Shaping a minibinder to the surface of an ABC transporter

A protein surface that mixes oily and charged side chains poses a double problem, since a binder must cover the nonpolar parts without stranding the charges beside them. The site considered here, on an ABC transporter from Streptomycetaceae (possibly a single domain of it), was such a mixture, with leucines and phenylalanines lying among arginines and acidic residues.

The target sequence was: MGDIVRLTAVHKTYGRGNNRVRALDGVDIDFEAGTFTAIMGPSGSGKSTLLQCAAGLDRVDAGQVLLDGAPLHELSERSLTELRREHMGFIFQSFNLIPALTARQNVELPLRLAERPIDSVAIDRGLAEVGLAERGEHRPAELSGGQQQRVAIARALVTRPKVIFADEPTGALDSRTAREVLALLRGVVEEHGQTVIMVTHDPVAASYSQRVVFLADGKVTGELFEPTAETVALRMTALEPGGSGANPC

The starting binder, a helical protein of 88 residues, was: MNWSKIFRKLMEGDDEEIIKALEELLEEIEELADDGFGKESAEELQEAIEFLQNMAYHHKDPEVKKMLQKIIKILHKIIVKFLKKKER

Structure prediction before any mutation:
């Protein structure tokens, strides 16, 4: 397996004049195909910016972002839109479901907008795989937050993307429901070979990944393999201001 | 409609510039709602909704968040209208 997403010396700045913020400050990171990686850091560390730049949703100021070897900065906006639609899935904290559509219709949406054929058997199977076999005709108002996020996951998978980007995918959910959704994401990676890149501030959420990359002040500060909530929390404590050398080991 | 230019303004502007850009966007969206959409416009609209929802999630200014949600509601209605047109 090779890298599906690669960032090399990536910089991103927001604001003007004296109000500039360097959201990413020389970021180098690779994401291997078929893996589940979490990006962690304190508030303001640049983790959402990193995900947006990696997905081509926000243009970098310097450096390179490659998706499956294709440099994103060289693509026109039209080509970027096509690449994201064909090769990327997105999961957000706010679920992003259209309230007037049923769960099935929300899952089908990427295919309908692309005018691609709809295989209703595959859609039903996708709903079943996220535990919603009997909920296809329900609208978002009739679903719990966890069920709505499961619809969003099924929608992200419908195009068979090369990579799924998840931005705080369980941030609006209670702890038990969050664990169920995270276990679903892990299962998609382990059982179907999907690639997931998740941004989170929650050590428990990060512990569902195979690898955690830590970000502070727009810089990669380290990584951790086979994370636990405890090992992630210890590393997060060391990243806070005044926490240098505070590793409780 | 030039969504890339709009998104750059939203990402690079201060709160005042963002509000102005959102007001301009709202006017353009209302004009598009009266006209028909082609396939390319519908695909760009879905991407726009995803971008705006992500921005609303991360943005701290409640006035900007409120304007973003208003725009997202209108865009949702446009998508539904497009889907119904394709069913006929």
């Amino acid at each position: 397996m090779g890298d599906i997403v690669r960032l090399t010396a990536v910089h991103k700045t927001y604001g003007r004049g004296n109000n500039r913020v360097r959201a990413l400050d020389g970021v180098d990171i690779d994401f291997e195909a078929g893996t589940f990686t979490a990006i962690m850091g304190p508030s303001g560390s640049g983790k959402s910016t990193l995900l947006q730049c990696a997905a081509g949703l926000d243009r970098v100021d310097a450096g390179q972002v490659l998706l499956d070897g294709a440099p994103l900065h060289e693509l026109s906006e039209r080509s970027l839109t096509e690449l994201r639609r064909e090769h990327m899935g997105f999961i957000f904290q706010s679920f992003n479901l259209i309230p007037a559509l049923t769960a099935r219709q929300n899952v089908e949406l990427p295919l309908r907008l692309a005018e691609r054929p709809i295989d209703s058997v595959a859609i039903d199977r996708g709903l079943a795989e996220v535990g919603l076999a009997e909920r296809g005709e329900h609208r978002p108002a009739e679903l719990s937050g966890g069920q709505q996020q499961r619809v969003a996951i099924a929608r992200a998978l419908v195009t068979r993307p090369k990579v799924i980007f998840a931005d705080e995918p369980t941030g609006a959910l209670d702890s038990r429901t969050a664990r169920e959704v995270l276990a679903l994401l892990r299962g998609v990676v382990e059982e179907h070979g999907q690639t997931v890149i998740m941004v989170t501030h929650d050590p428990v959420a990060a512990s569902y990944s195979q690898r955690v990359v830590f970000l502070a002040d727009g810089k990669v500060t380290g990584e951790l393999f086979e994370p636990t909530a405890e090992t992630v929390a210890l590393r997060m404590t060391a990243l806070e201001p005044g926490g240098s050398g505070a590793n409780p080991c | 409609m030039n969504w890339s230019k709009i998104f750059r303004k939203l990402m690079e502007g201060d709160d005042e510039e963002i509000i102005k850009a959102l007001e301009e966007l709202l006017e353009e969206i209302e004009e598009l709602a009266d006209d028909g959409f082609g396939k390319e416009s519908a695909e760009e609209l879905q991407e726009a909704i995803e971008f705006l929802q992500n921005m609303a999630y991360h943005h701290k200014d409640p006035e900007v968040k409120k304007m973003l949600q208003k725009i997202i509601k209108i865009l949702h209605k446009i998508i539904v209208k497009f889907l119904k047109k394709k069913e006929r």

All structures and outcomes below were computed, and none was tested by experiment. Each step applied swaps to the binder that stood best at the time, called the template. The starting template had no reliably modelled position on the target.

Taken as a set, the opening swaps R8→K/I79→F/E87→R appeared to disfavor predicted binding. Neither version could be placed confidently on the target, so no contacts explained the difference, and the starting design was kept.

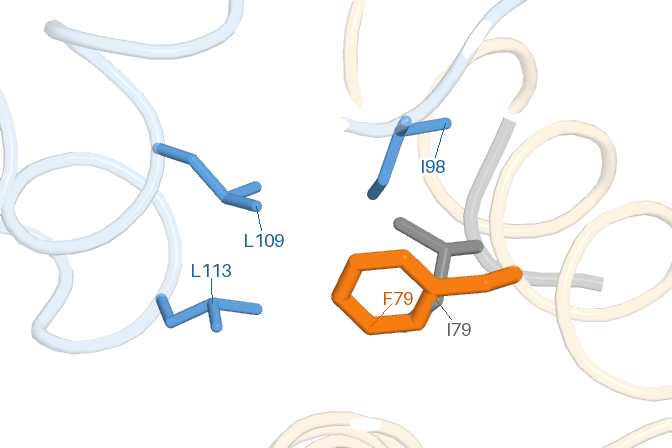
The binder swap I79→F near target I98, L109 and L113, with the old side chain gray, the new one orange and target residues blue, as in all close-ups. Each close-up shows one of several predicted models, with close polar atoms joined by dashes; the text follows the consensus of the predictions, so the two can differ.

The interaction made by the K39→E/E40→L/Y57→P variant was predicted to lose strength against the template. Proline may have disturbed the binder's third helix, which held all three swaps, but without a reliable placement this remained conjecture. The swaps were dropped.

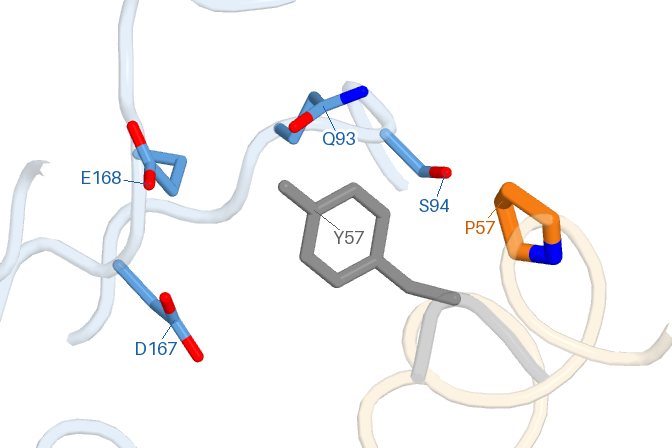
The Y57→P swap near target Q93, S94, D167 and E168.

When H58→K was introduced, predicted binding improved greatly. The binder now took a defined position, with K58 on its third helix forming a salt bridge to D167 on a target strand. Lysine is longer than histidine and dependably positive, so it plausibly anchored the helix at this aspartate. The gain belonged to this swap alone, and the variant became the template.

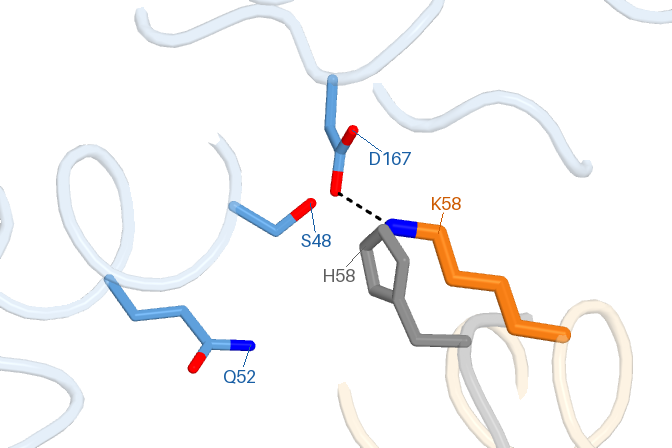
The H58→K swap near target S48, Q52 and D167.

Given A42→L/F82→V, the binder was expected to bind far worse. In the template, A42 on the third helix had grazed target L113, while F82 on the fourth rested against it. The variant lost its defined position and was discarded. Leucine may have crowded the spot, or valine may have left L113 uncovered.

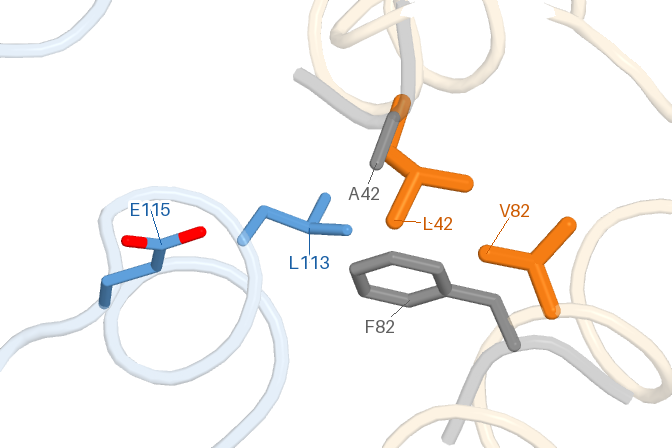
The A42→L and F82→V swaps near target L113 and E115.

Taken together, K39→M/I79→W appeared strongly to disfavor binding in the model. Binder K39 had made no lasting contact, whereas I79 on the fourth helix had lain against target I98. The placement again became uncertain, perhaps because tryptophan was too bulky there, although the swaps were not separated. Neither was kept.

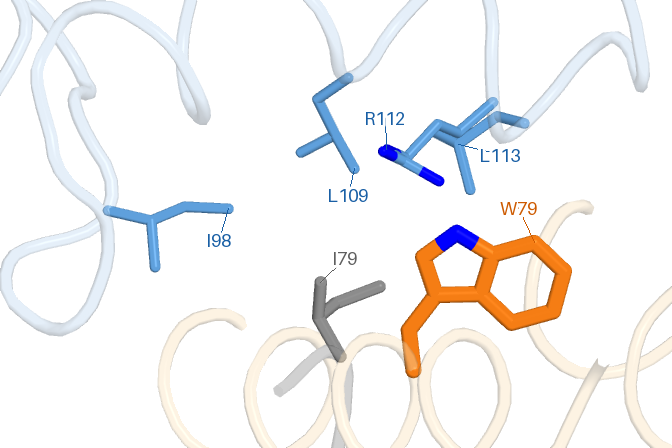
The I79→W swap near target I98, L109, R112 and L113.

The computed interaction of the E40→L/Q53→M/L83→Q variant fell far below that of the template. Binder E40 had been free of steady contacts, Q53 had touched target N96, and L83 had nestled among target L101, L109 and R112. No reliable placement survived, and the variant was rejected. A polar amide in that largely oily nook was a plausible cause, though not an isolated one.

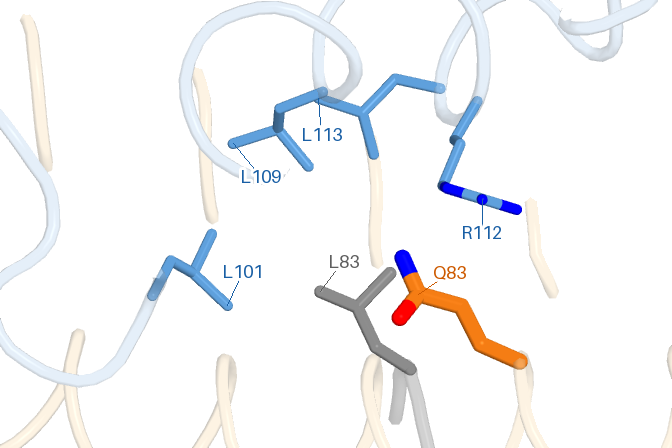
The L83→Q swap near target L101, L109, R112 and L113.

When E12→N/I49→M/E50→M entered the template, predicted binding improved. On the binder's first helix, N12 kept the old contact with target Y14. On the third, M49 reached target I98, which isoleucine had not steadily done, and M50 stayed on target F92 while adding a backbone hydrogen bond to N96. Flexible, uncharged methionine probably suited these nonpolar neighbors. Elsewhere, binder R8 and E43 gained salt bridges to target D58 and R85, respectively, and binder M11 met target Q52. All three swaps were carried forward.

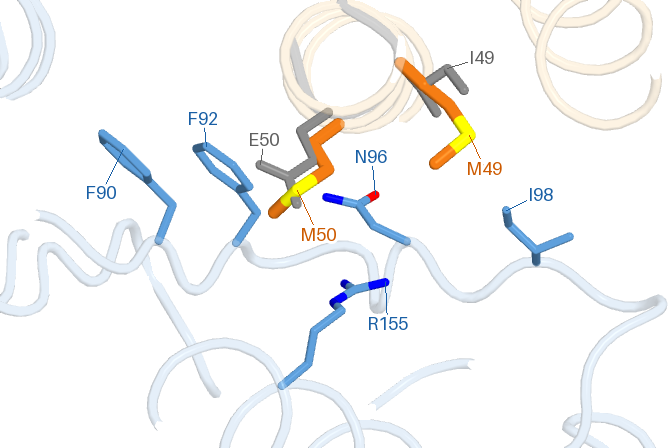
The E50→M and I49→M swaps near target F90, F92, N96, I98 and R155.

With M11→L/Q46→F/Y57→V, the binder was expected to bind better still. In the third helix, Q46 had touched target L109, P110 and L113; F46 kept the leucines and exchanged P110 for R155, which binder M50 also reached. An aromatic ring can cover leucines and lie along an arginine, which may explain the gain. Binder L11 kept target D58 but gave up Q52, V57 kept target Q93 and S94 but gave up A172, and binder E47 stopped packing against target R84. Despite these losses, the set became the template.

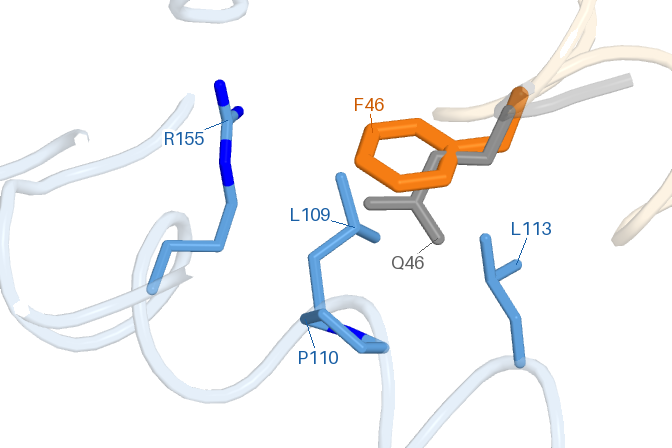
The Q46→F swap near target L109, P110, L113 and R155.

As a group, N12→V/E43→L/N54→D appeared to disfavor predicted binding. Binder V12 still touched target Y14. Binder L43 still lay against target R85, L113 and A114, but could not keep the salt bridge to R85. Binder D54 remained on target F92, yet replaced a hydrogen bond to D167 with a nearby like charge. Binder R8 also lost its bridge to target E77, along with an unfavorable approach to R59, and L11 left target D58. Poorer charge pairing was the likely cost, and the template stood.

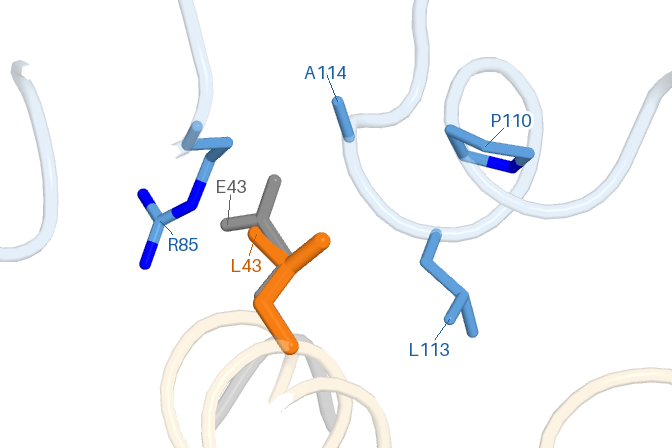
The E43→L swap near target R85, P110, L113 and A114.

The interaction made by the E43→Q/M50→A/F51→V variant was predicted to be far weaker than the template's. Binder Q43 touched target T81 and R85, but lost the salt bridge and the contacts with L113 and A114. Binder A50 retained only target F92, releasing N96 and R155. Binder F51 had covered target L57, F90 and F92, whereas valine held none of them. Removing a charge and shortening two nonpolar side chains apparently hollowed out the third helix's contact face, and the set was dropped.

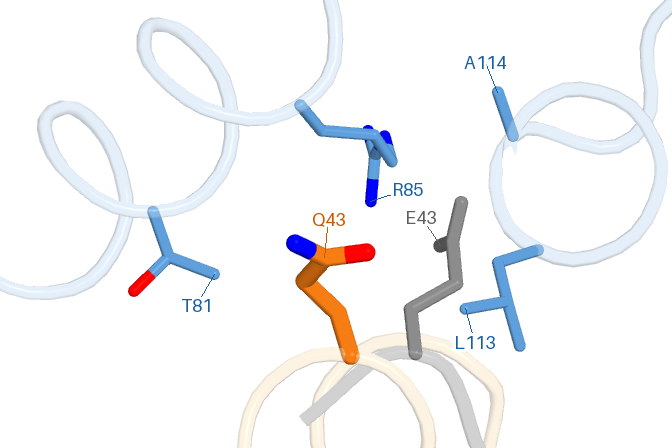
The E43→Q swap near target T81, R85, L113 and A114.

When N2→E was introduced, predicted binding held steady. This residue lay in a loop at the start of the binder and made no persistent contact in either form, so the template was left unchanged.

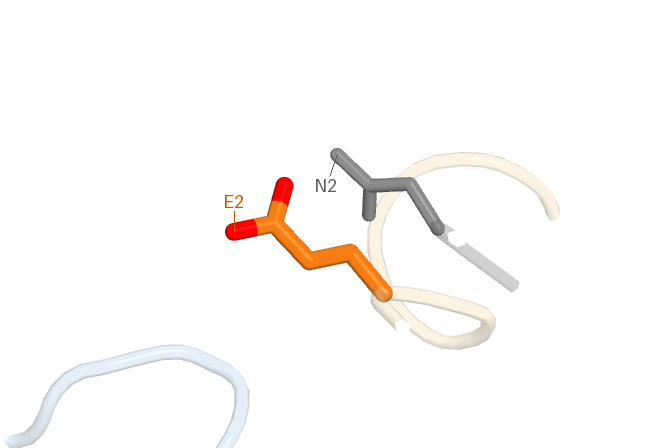
The N2→E swap, with no target residue close enough to be drawn.

Given D35→N/E44→D, the binder was expected to bind better. Position 35, on its second helix, stayed clear of the target. On the third, D44 formed a salt bridge with target R78 that glutamate had not sustained, and binder E40 also settled against R78. The shorter acid may have held its charge in a better place, although an indirect contribution from N35 could not be excluded. Both swaps were carried forward.

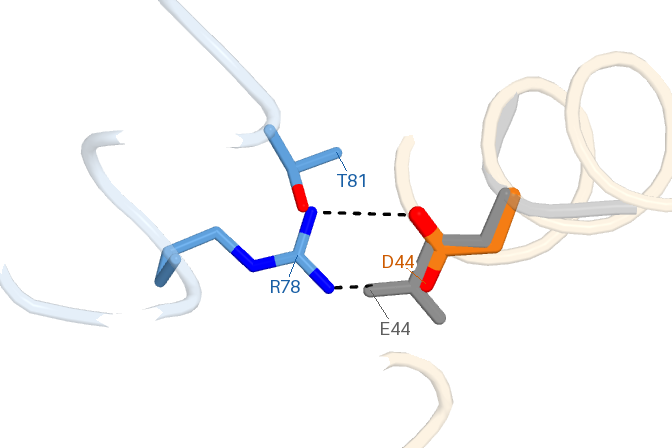
The E44→D swap near target R78 and T81.

Taken together, W3→E/A42→G/E47→D appeared to disfavor modelled binding. Binder E3 gained a salt bridge to target R85, D47 moved its bridge from R84 to R85, and G42, like alanine, only grazed target L113. Binder S4 gained a hydrogen bond to target R84 and F46 reached target P110, but binder R8 stopped packing on target D58 and K39 lost its hold on target A114. These mixed changes did not clearly explain the decline; glycine may have loosened the helix. The set was discarded.

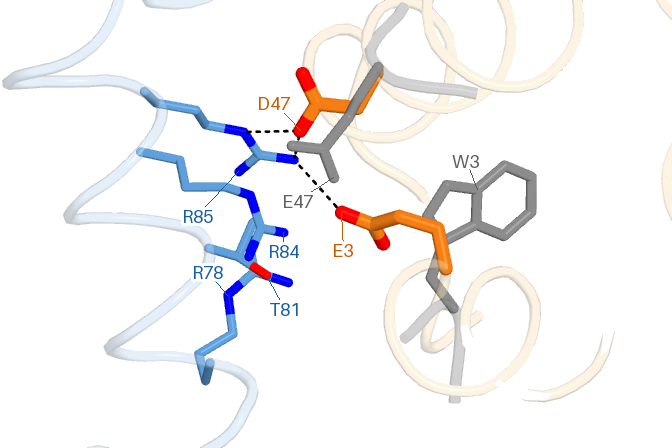
The E47→D and W3→E swaps near target R78, T81, R84 and R85.

The interaction made by the F51→Y variant was predicted to keep about the template's strength. Tyrosine retained target L57 and F92, though not F90. Since valine had lost all these contacts, ring size seemed to matter more than the hydroxyl. The template kept phenylalanine.

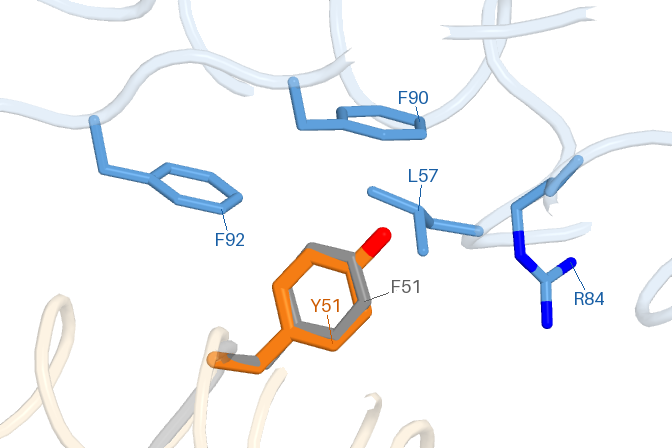
The F51→Y swap near target L57, R84, F90 and F92.

When Q53→E/I72→V was introduced, predicted binding again changed little. Binder E53 replaced packing on target N96 with a hydrogen bond to it and touched S94, while position 72 on the fourth helix remained out of contact. Binder M49 gained target N96, but K39 lost packing on target A114 and M50 on target R155. The exchanges apparently balanced, and neither swap was adopted.

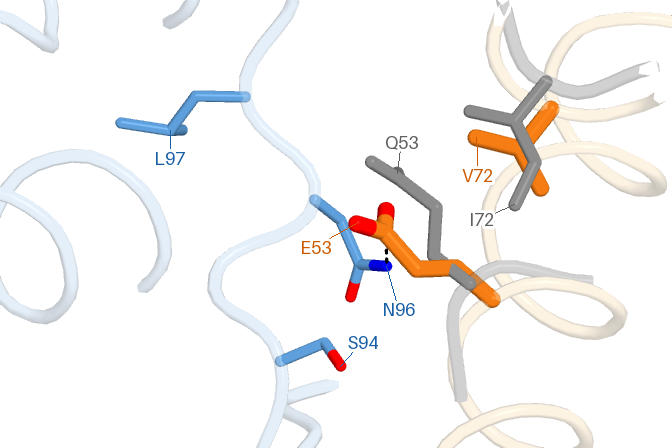
The Q53→E and I72→V swaps near target S94, N96 and L97.

The best design thus carried M11→L/E12→N/D35→N/E44→D/Q46→F/I49→M/E50→M/Y57→V/H58→K. It had a confidently modelled interface and was predicted to bind far better than the start.

Its sequence was: MNWSKIFRKLLNGDDEEIIKALEELLEEIEELADNGFGKESAEDLFEAMMFLQNMAVKHKDPEVKKMLQKIIKILHKIIVKFLKKKER

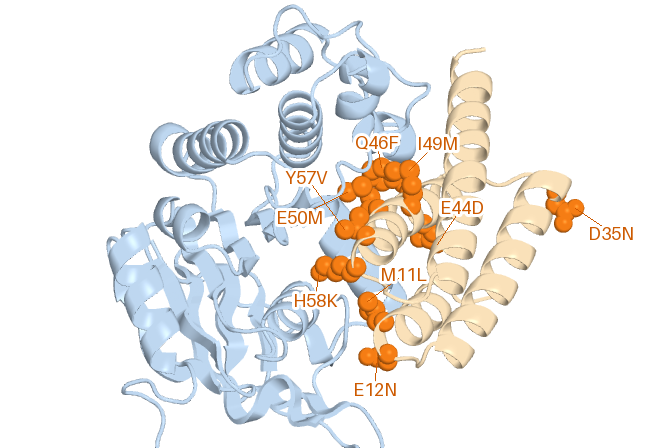
The whole final complex, with the target pale blue, the binder pale orange and side chains that differ from the start as orange spheres.

The predictions favored a binder whose third helix laid large nonpolar side chains between well-placed charges. The clearest preference was for lysine at binder position 58, facing target D167. The others were inferred mostly from grouped swaps: an aromatic ring at binder 46 against target L109, L113 and R155, another at 51 against L57 and F92, and methionines at 49 and 50 against I98 and F92. Acids at binder 43, 44 and 47 met target R85, R78 and R84, respectively. On the flanks, binder R8 paired with target D58 and E77, while binder I79, F82 and L83 covered the patch formed by target I98, L101, L109 and L113. The predictions argued against sets of swaps that put an acid at binder 54 beside target D167, removed the charge at 43, shrank 50, 51 or 82, enlarged 79, made 83 polar, or placed proline or glycine in the third helix.